Side-chain substitutions in a nanobody against a bacterial protein

The target is a bacterial PII-uridylyltransferase/glutamine-synthetase adenylyltransferase domain-containing protein.

Target sequence: MAQHAALTAERWSTFSFDQQILMIANEMHRAGKLTGADDGERRANAYERVLQLTDLTIRTSPRRAARRELLRWRDLAAALYVQPVGNRAEHEAAWRCLLRFTPEASRQLTA

Starting nanobody sequence: DVQLVESGGGLVQAGGSLRLSCAASGFTISSYMVYWGRQAPGKGREWVSGIYVSLGIIAYASSVKGRFTISRDNAKNTLYLQMNNLKPEDTALYYCARRVGKDIPKAYWGQGTQVTVSS

Structure prediction before any mutation:
Amino acid sequence: MAQHAALTAERWSTFSFDQQILMIANEMHRAGKLTGADDGERRANAYERVLQLTDLTIRTSPRRAARRELLRWRDLAAALYVQPVGNRAEHEAAWRCLLRFTPEASRQLTA
Amino acid sequence: DVQLVESGGGLVQAGGSLRLSCAASGFTISSYMVYWGRQAPGKGREWVSGIYVSLGIIAYASSVKGRFTISRDNAKNTLYLQMNNLKPEDTALYYCARRVGKDIPKAYWGQGTQVTVSS
């Protein structure tokens, strides 16, 4: 159905890297909660937004080490998206891996 | 009118290679998420590898990563799975599938092609 207005690289760049990681992690959290039989489309949409935001972060990131690690993380998210059956353990591992990208995000791992 | 026809299976010794083909009709492969799955005797279906061109996705199950390669030929509307360094545990009926929509549990399937890896 309707898509939200496209988020530009310019607008995305106004957020700090910490903020960008937290926003991606929020979309991962939403995807992880969509486990019902009727949630397939909403879960797919949430993973698509995860990949969209990840690609924007990669595109706008000035730090080569973070960019390399985020490219590797993108492969984990892509695998979650294309699998026909959800994998809760794999999703949790990817979500926790993302949260370790910044000090601010990693505080959620201790809560 | 959606059809998927697999071919290229057979008997091969461990360490060997096979290339599977999946001829698609009734849809354009590059417009959809498509994947290879497999089912070993007495086991459930296992996702092997998938490709979704519009999102730049190529992905593999951990058990096959580094040994299998998914690819496509748009002119022939055909999906491929190159399988190298085959192991006895790769023995299965291999099928290709297309996701019906964003409802991920549902897919159109082919009938499959048997791959048997002997030790």

Every structure described here, and every gain, loss or lack of change, is a computational estimate rather than a measurement.

Step 1. The substitution I57M, in CDR2, is predicted to impair binding severely relative to the starting nanobody, which is the parent until a superior variant replaces it. Ile57 rests against Ala78, Tyr81 and Val82 on a target helix, whereas the methionine variant has no reliable binding mode. Both side chains are hydrophobic, so the compact, branched shape of isoleucine probably matters.

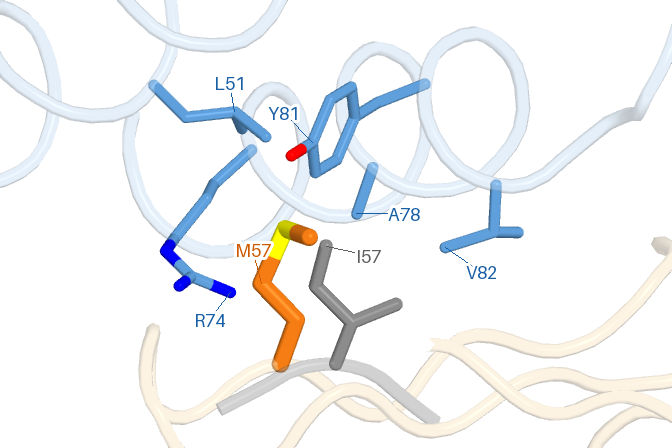
I57M near target Ala78, Tyr81 and Val82, with the old side chain gray, the new one orange and target residues blue. In every panel, a dashed line is a polar contact in that particular model; the discussion ignores those that don't recur across predictions.

Step 2. I57Y, at the same position, is far inferior by the score. Again the nanobody cannot be placed with confidence. An aromatic ring may be too bulky for the space that isoleucine fills against the helix, and the parent keeps Ile57.

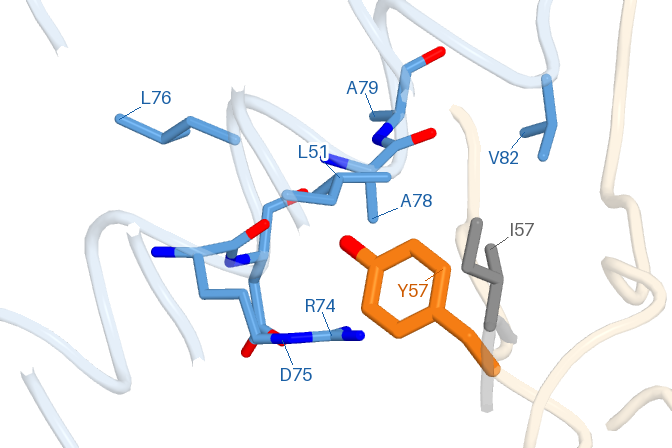
I57Y laid onto the parent's pose, near target Arg74, Ala78 and Val82.

Step 3. With R99W in CDR3, the nanobody is predicted to bind much more weakly. Arg99 hydrogen-bonds to target Tyr81, and no convincing complex emerges with tryptophan. The rigid indole presumably cannot match the reach and polar tip of arginine, which is retained.

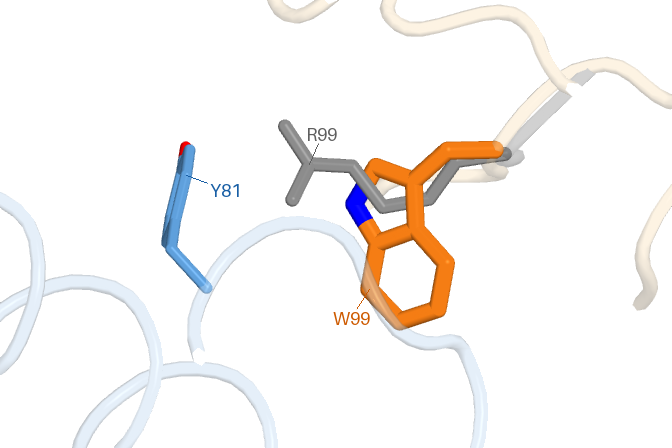
R99W laid onto the parent's pose, beside target Tyr81.

Step 4. Y35F, in CDR1, leaves predicted binding about the same. Tyr35 lies against target Pro84, while phenylalanine, lacking the hydroxyl, makes no persistent contact. That contact appears to contribute little, and the parent is unchanged.

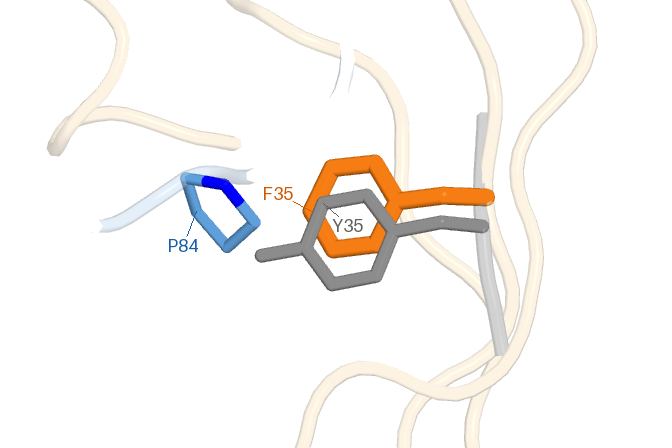
Y35F beside target Pro84.

Step 5. Combining Y35F with I57W is predicted to impair binding, and neither is kept. The nanobody adopts a different pose, in which Phe35 meets target Tyr81 and Val82 instead of Pro84, and Trp57 loses the helix contacts of isoleucine. Since Y35F alone is neutral, the large tryptophan is the likelier cause.

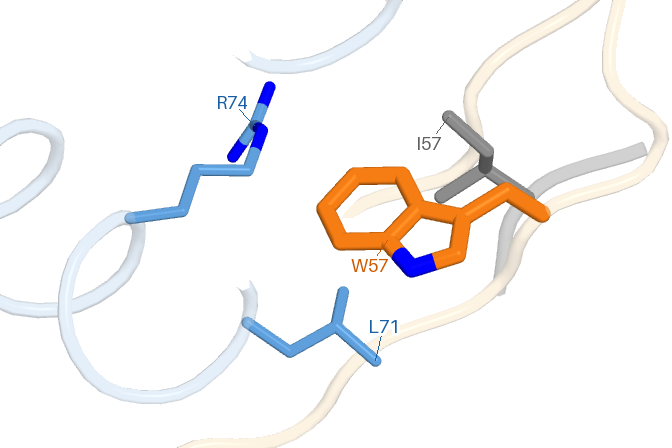
I57W near target Leu71 and Arg74, with the parent laid onto the new pose.

Step 6. The CDR3 pair I104M and A107L is superior by the score, and this variant becomes the parent. Contact with target Pro84 passes from Ile104 to Leu107, while Met104, like the former Ala107, has no consistent partner in this model. Leucine reaches farther than alanine, but this step cannot assign the gain to either substitution.

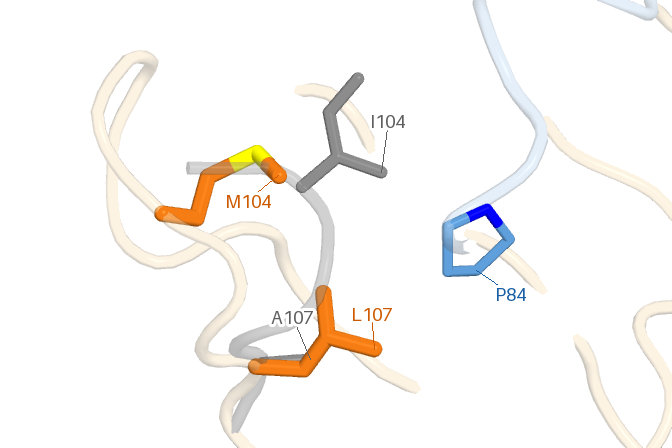
I104M and A107L near target Pro84, with the preceding parent laid onto the new pose.

Step 7. K102T, in CDR3, is predicted to impair binding greatly. Lys102 lies against target Glu41, hydrogen-bonds to Asn45 and forms a salt bridge with Glu48. The threonine variant yields no trustworthy pose, plausibly because this parent depends on a long, positive side chain reaching that acidic helix face. Lysine stays.

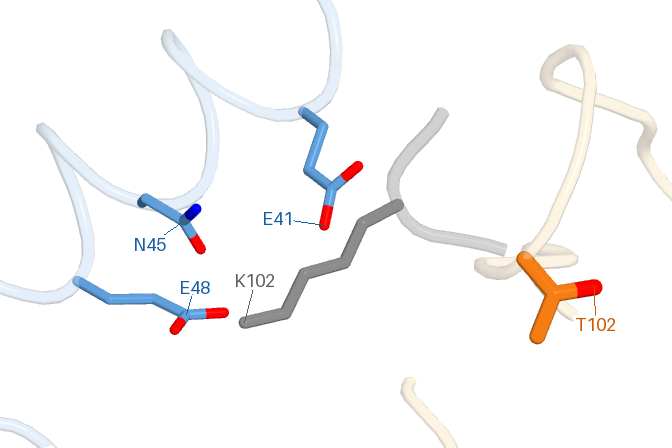
K102T laid onto the parent's pose, near target Glu41, Asn45 and Glu48.

Step 8. With P105N in CDR3, the nanobody is predicted to bind more tightly. Pro105 has no lasting contact, but Asn105 hydrogen-bonds to target Arg43 and to the backbone of Gly36 and Ala37 in a target loop. Unlike proline, asparagine can donate hydrogen bonds, which probably gives CDR3 another anchor. Elsewhere, nanobody Asp103 meets target Gly40 and nanobody Arg99 now bonds to the backbone of target Tyr81, although nanobody Ala59 leaves target Ala79. P105N is carried forward.

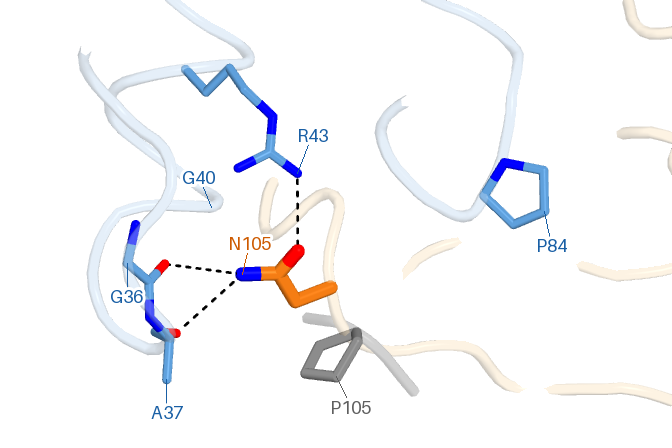
P105N near target Gly36, Ala37 and Arg43.

Step 9. K102T, made on the parent carrying Asn105, is roughly equivalent by the score. Threonine gives up the bonds to target Asn45 and Glu48 and only grazes Gly40, Glu41, Ala44 and Asn45. The contrast with step 7 suggests that Asn105 makes the loop less dependent on its lysine. With no gain, the parent keeps Lys102.

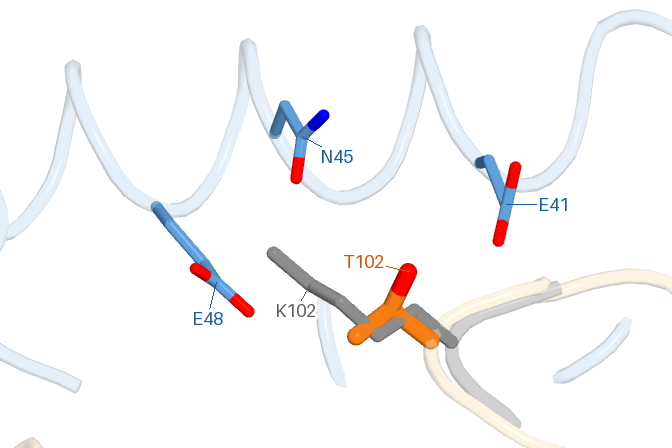
K102T near target Glu41, Asn45 and Glu48.

Step 10. K102V is far inferior by the score and is set aside. Valine touches target Glu41 but replaces neither the hydrogen bond to Asn45 nor the salt bridge with Glu48. Threonine is similar in size and also loses these bonds, so their loss cannot be the whole explanation. This polar surface may tolerate a hydroxyl better than a methyl group.

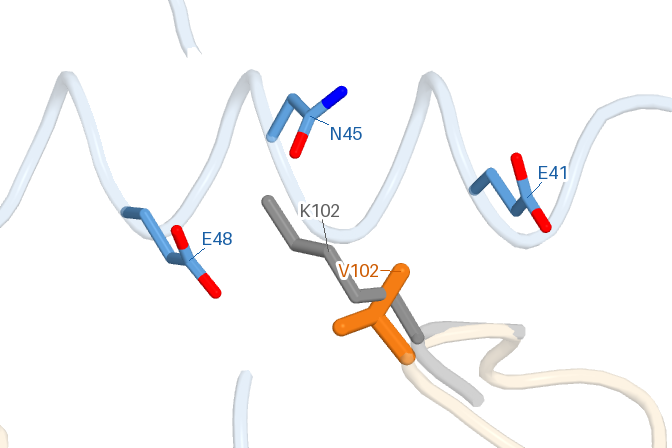
K102V near target Glu41, Asn45 and Glu48.

Step 11. Together, K102W and D103L are predicted to impair binding severely. In the parent, Lys102 bonds to target Asn45 and Glu48, and Asp103 sits against target Gly40. The variant has no dependable pose and is dropped. Large hydrophobic groups probably suit this charged region poorly, though their separate effects are unknown.

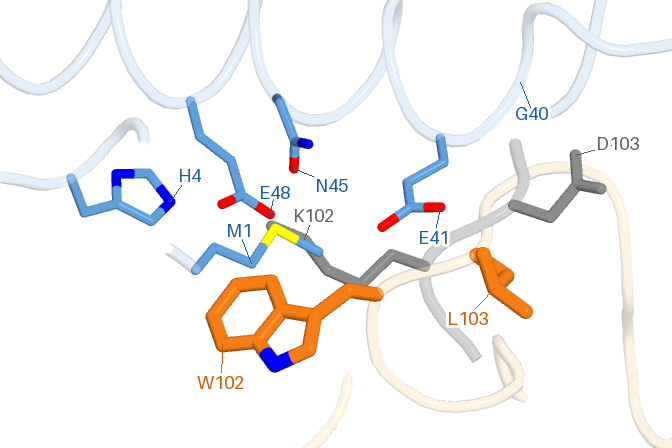
K102W and D103L laid onto the parent's pose, near target Gly40, Glu41, Asn45 and Glu48.

Step 12. A variant carrying M104I and N105D is predicted to bind more weakly. In the current parent, Met104 nestles among target Gly40, Arg43, Ala44, Tyr47 and Tyr81, with a main-chain hydrogen bond to Gly40. Isoleucine keeps only the packing on Gly40 and Tyr81. Asp105 forms a salt bridge with target Arg43 but loses the bonds to the Gly36 and Ala37 backbone, perhaps because its side chain lacks a donor. Either loss could be responsible, and the parent stands.

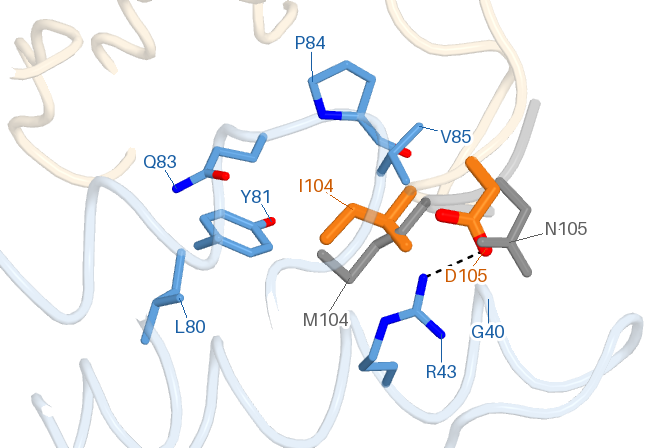
M104I and N105D near target Gly40, Arg43 and Tyr81.

Step 13. M33D, in CDR1, is inferior by the score and is not kept. Met33 packs against target Val82, whereas aspartate merely brushes Tyr81. In CDR2, Tyr52 gains contact with target Val82, but Leu55 loses its bond to target Arg74 and Ile57 parts from target Leu51 and Ala78. A charge beside this hydrophobic patch probably unsettles the neighboring loop.

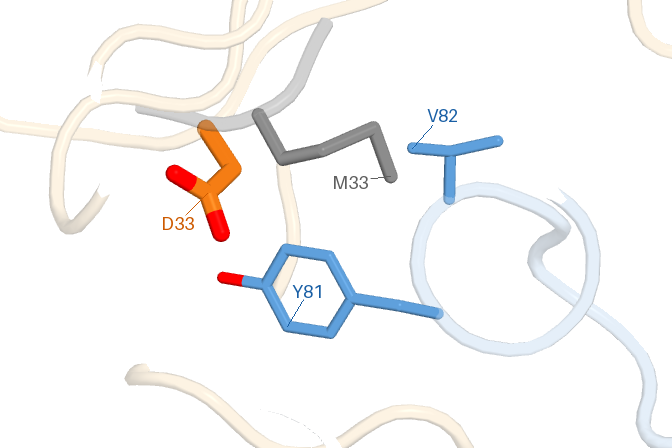
M33D beside target Tyr81 and Val82.

Step 14. M33V is predicted to improve binding and enters the parent. Valine contacts target Tyr81 as well as Val82. Framework Trp47 and CDR3 Arg99 gain hydrogen bonds to the target backbone at Val82 and Gln83, respectively, and nanobody Ala59 returns to target Ala79. In exchange, nanobody Leu55 and Arg99 stop packing against target Tyr81, and Asn105 loses its bond to target Arg43. A short hydrophobic side chain may let the end of the target helix seat more closely.

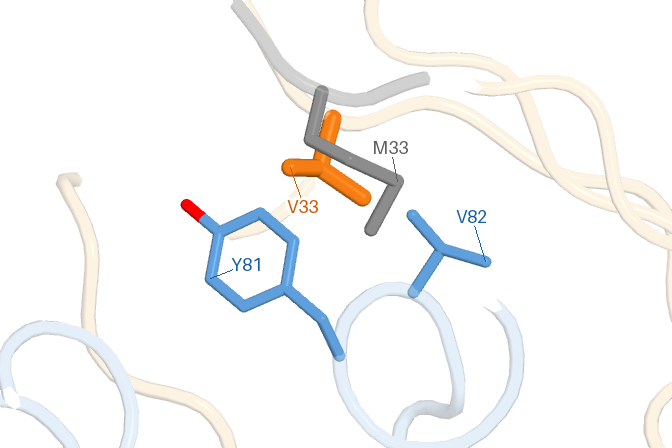
M33V beside target Tyr81 and Val82.

Step 15. With L55D in CDR2, the nanobody is predicted to bind more weakly. Leu55 touches target Glu48 and hydrogen-bonds through its backbone to Arg74, while aspartate holds no stable contact. Nanobody Asn105 regains target Arg43, but the new bonds from step 14 disappear, as does the contact of Ile57 with target Tyr81. Repulsion from target Glu48 is a plausible cause, and leucine stays.

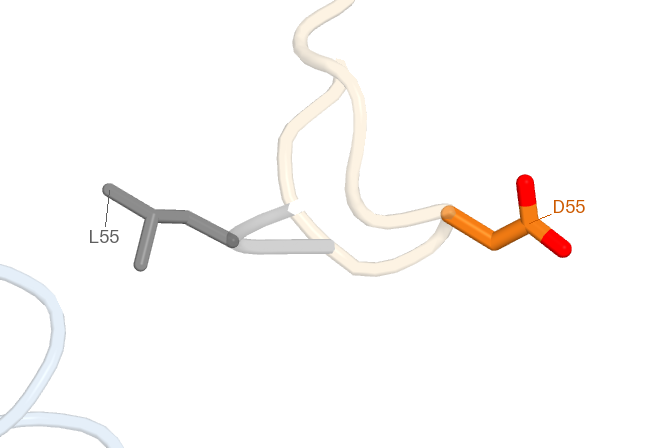
L55D with the parent laid onto the new pose and no target residue close enough to draw.

Step 16. Y52L, in CDR2, is essentially neutral by the score. Leucine leans on target Tyr81 just as tyrosine does, suggesting that this contact needs hydrophobic surface more than an aromatic ring. The parent retains Tyr52.

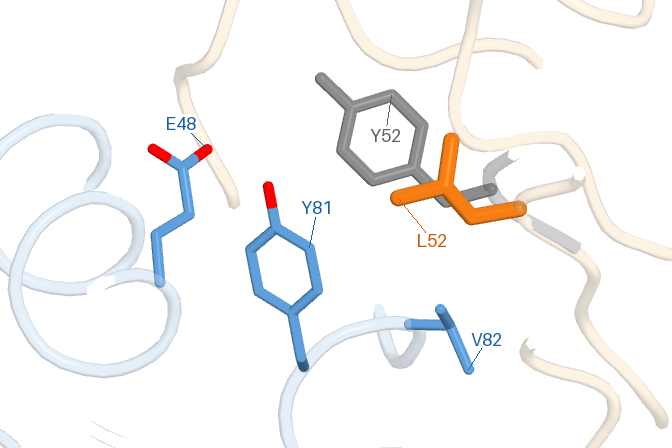
Y52L near target Glu48, Tyr81 and Val82.

Step 17. L107A, which restores the starting residue in CDR3, is predicted to improve binding and is carried forward. Alanine gives up the contact with target Pro84, while nanobody Leu55 regains target Tyr81. These contacts do not clearly explain the gain. Leu107 is evidently dispensable in this parent, hinting that Met104 is the more durable contribution of step 6.

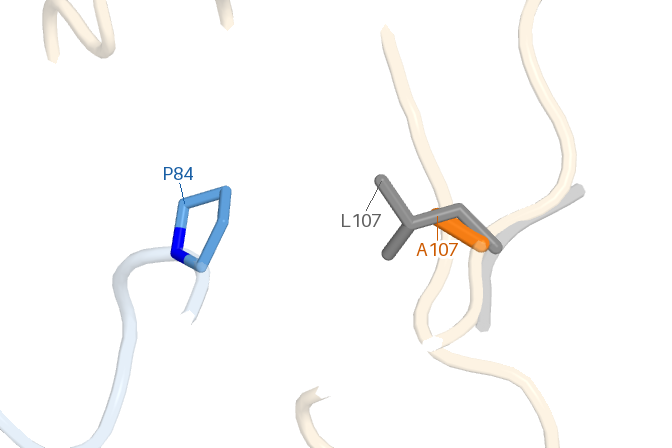
L107A beside target Pro84.

Step 18. The CDR3 pair R99I and N105S is inferior by the score, so the parent is retained. Ile99 loses the hydrogen bonds to the target backbone at Tyr81 and Gln83. Ser105 loses those at Gly36 and Ala37 and only skims target Pro84. Nanobody Trp47 also loses its bond to target Val82, and Met104 lets go of target Gly40. Isoleucine has no polar tip and serine may be too short, but their effects cannot be separated here.

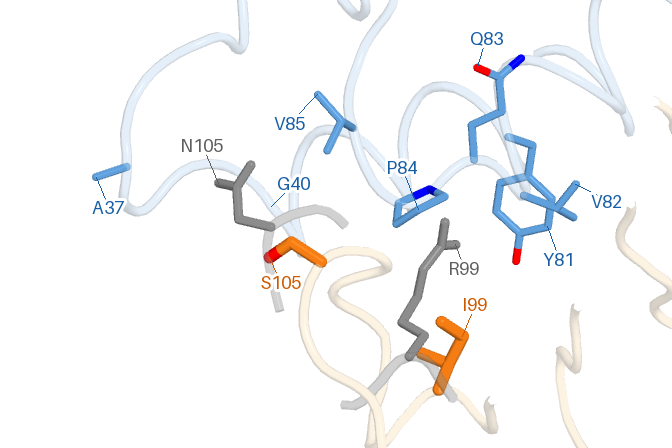
R99I and N105S near target Ala37, Gly40, Tyr81, Gln83 and Pro84.

The best design overall is the variant from step 17. It differs from the start by M33V, I104M and P105N, is far superior to it by the score, and has a confidently predicted interface.

Final nanobody sequence: DVQLVESGGGLVQAGGSLRLSCAASGFTISSYVVYWGRQAPGKGREWVSGIYVSLGIIAYASSVKGRFTISRDNAKNTLYLQMNNLKPEDTALYYCARRVGKDMNKAYWGQGTQVTVSS

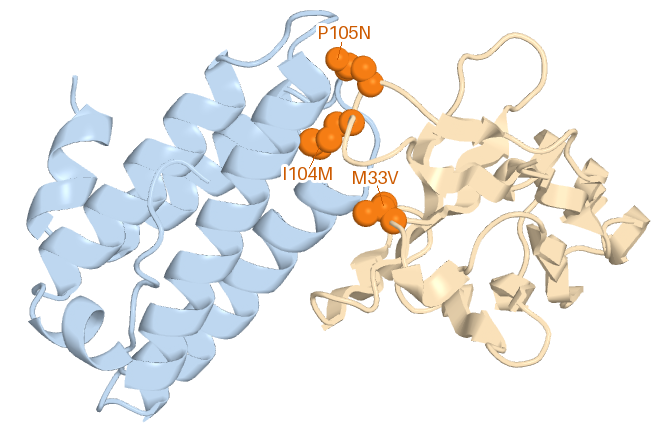
The final complex, with the target pale blue, the nanobody pale orange and the side chains changed by M33V, I104M and P105N as orange spheres.

The predictions favor a binder that covers target Ala78, Tyr81 and Val82 with closely fitting hydrophobic side chains, notably valine at nanobody position 33 and isoleucine at 57. Leucine suits position 55, and either tyrosine or leucine serves at 52. Around this patch, nanobody Arg99 and Trp47 supply hydrogen bonds to the target backbone from Tyr81 to Gln83.

Along the target stretch from Gly36 to Glu48, the models favor a long, flexible methionine at nanobody position 104 and an asparagine at 105 that can bond to the target loop. Lysine at 102 complements target Asn45 and Glu48, with threonine tolerated only once Asn105 is present.

The predictions argue against longer or aromatic side chains at nanobody position 57, aspartate at 33 or 55, and hydrophobic replacements at 99 or 102. At 107 they ultimately prefer alanine to leucine, even though leucine touches the target and alanine does not.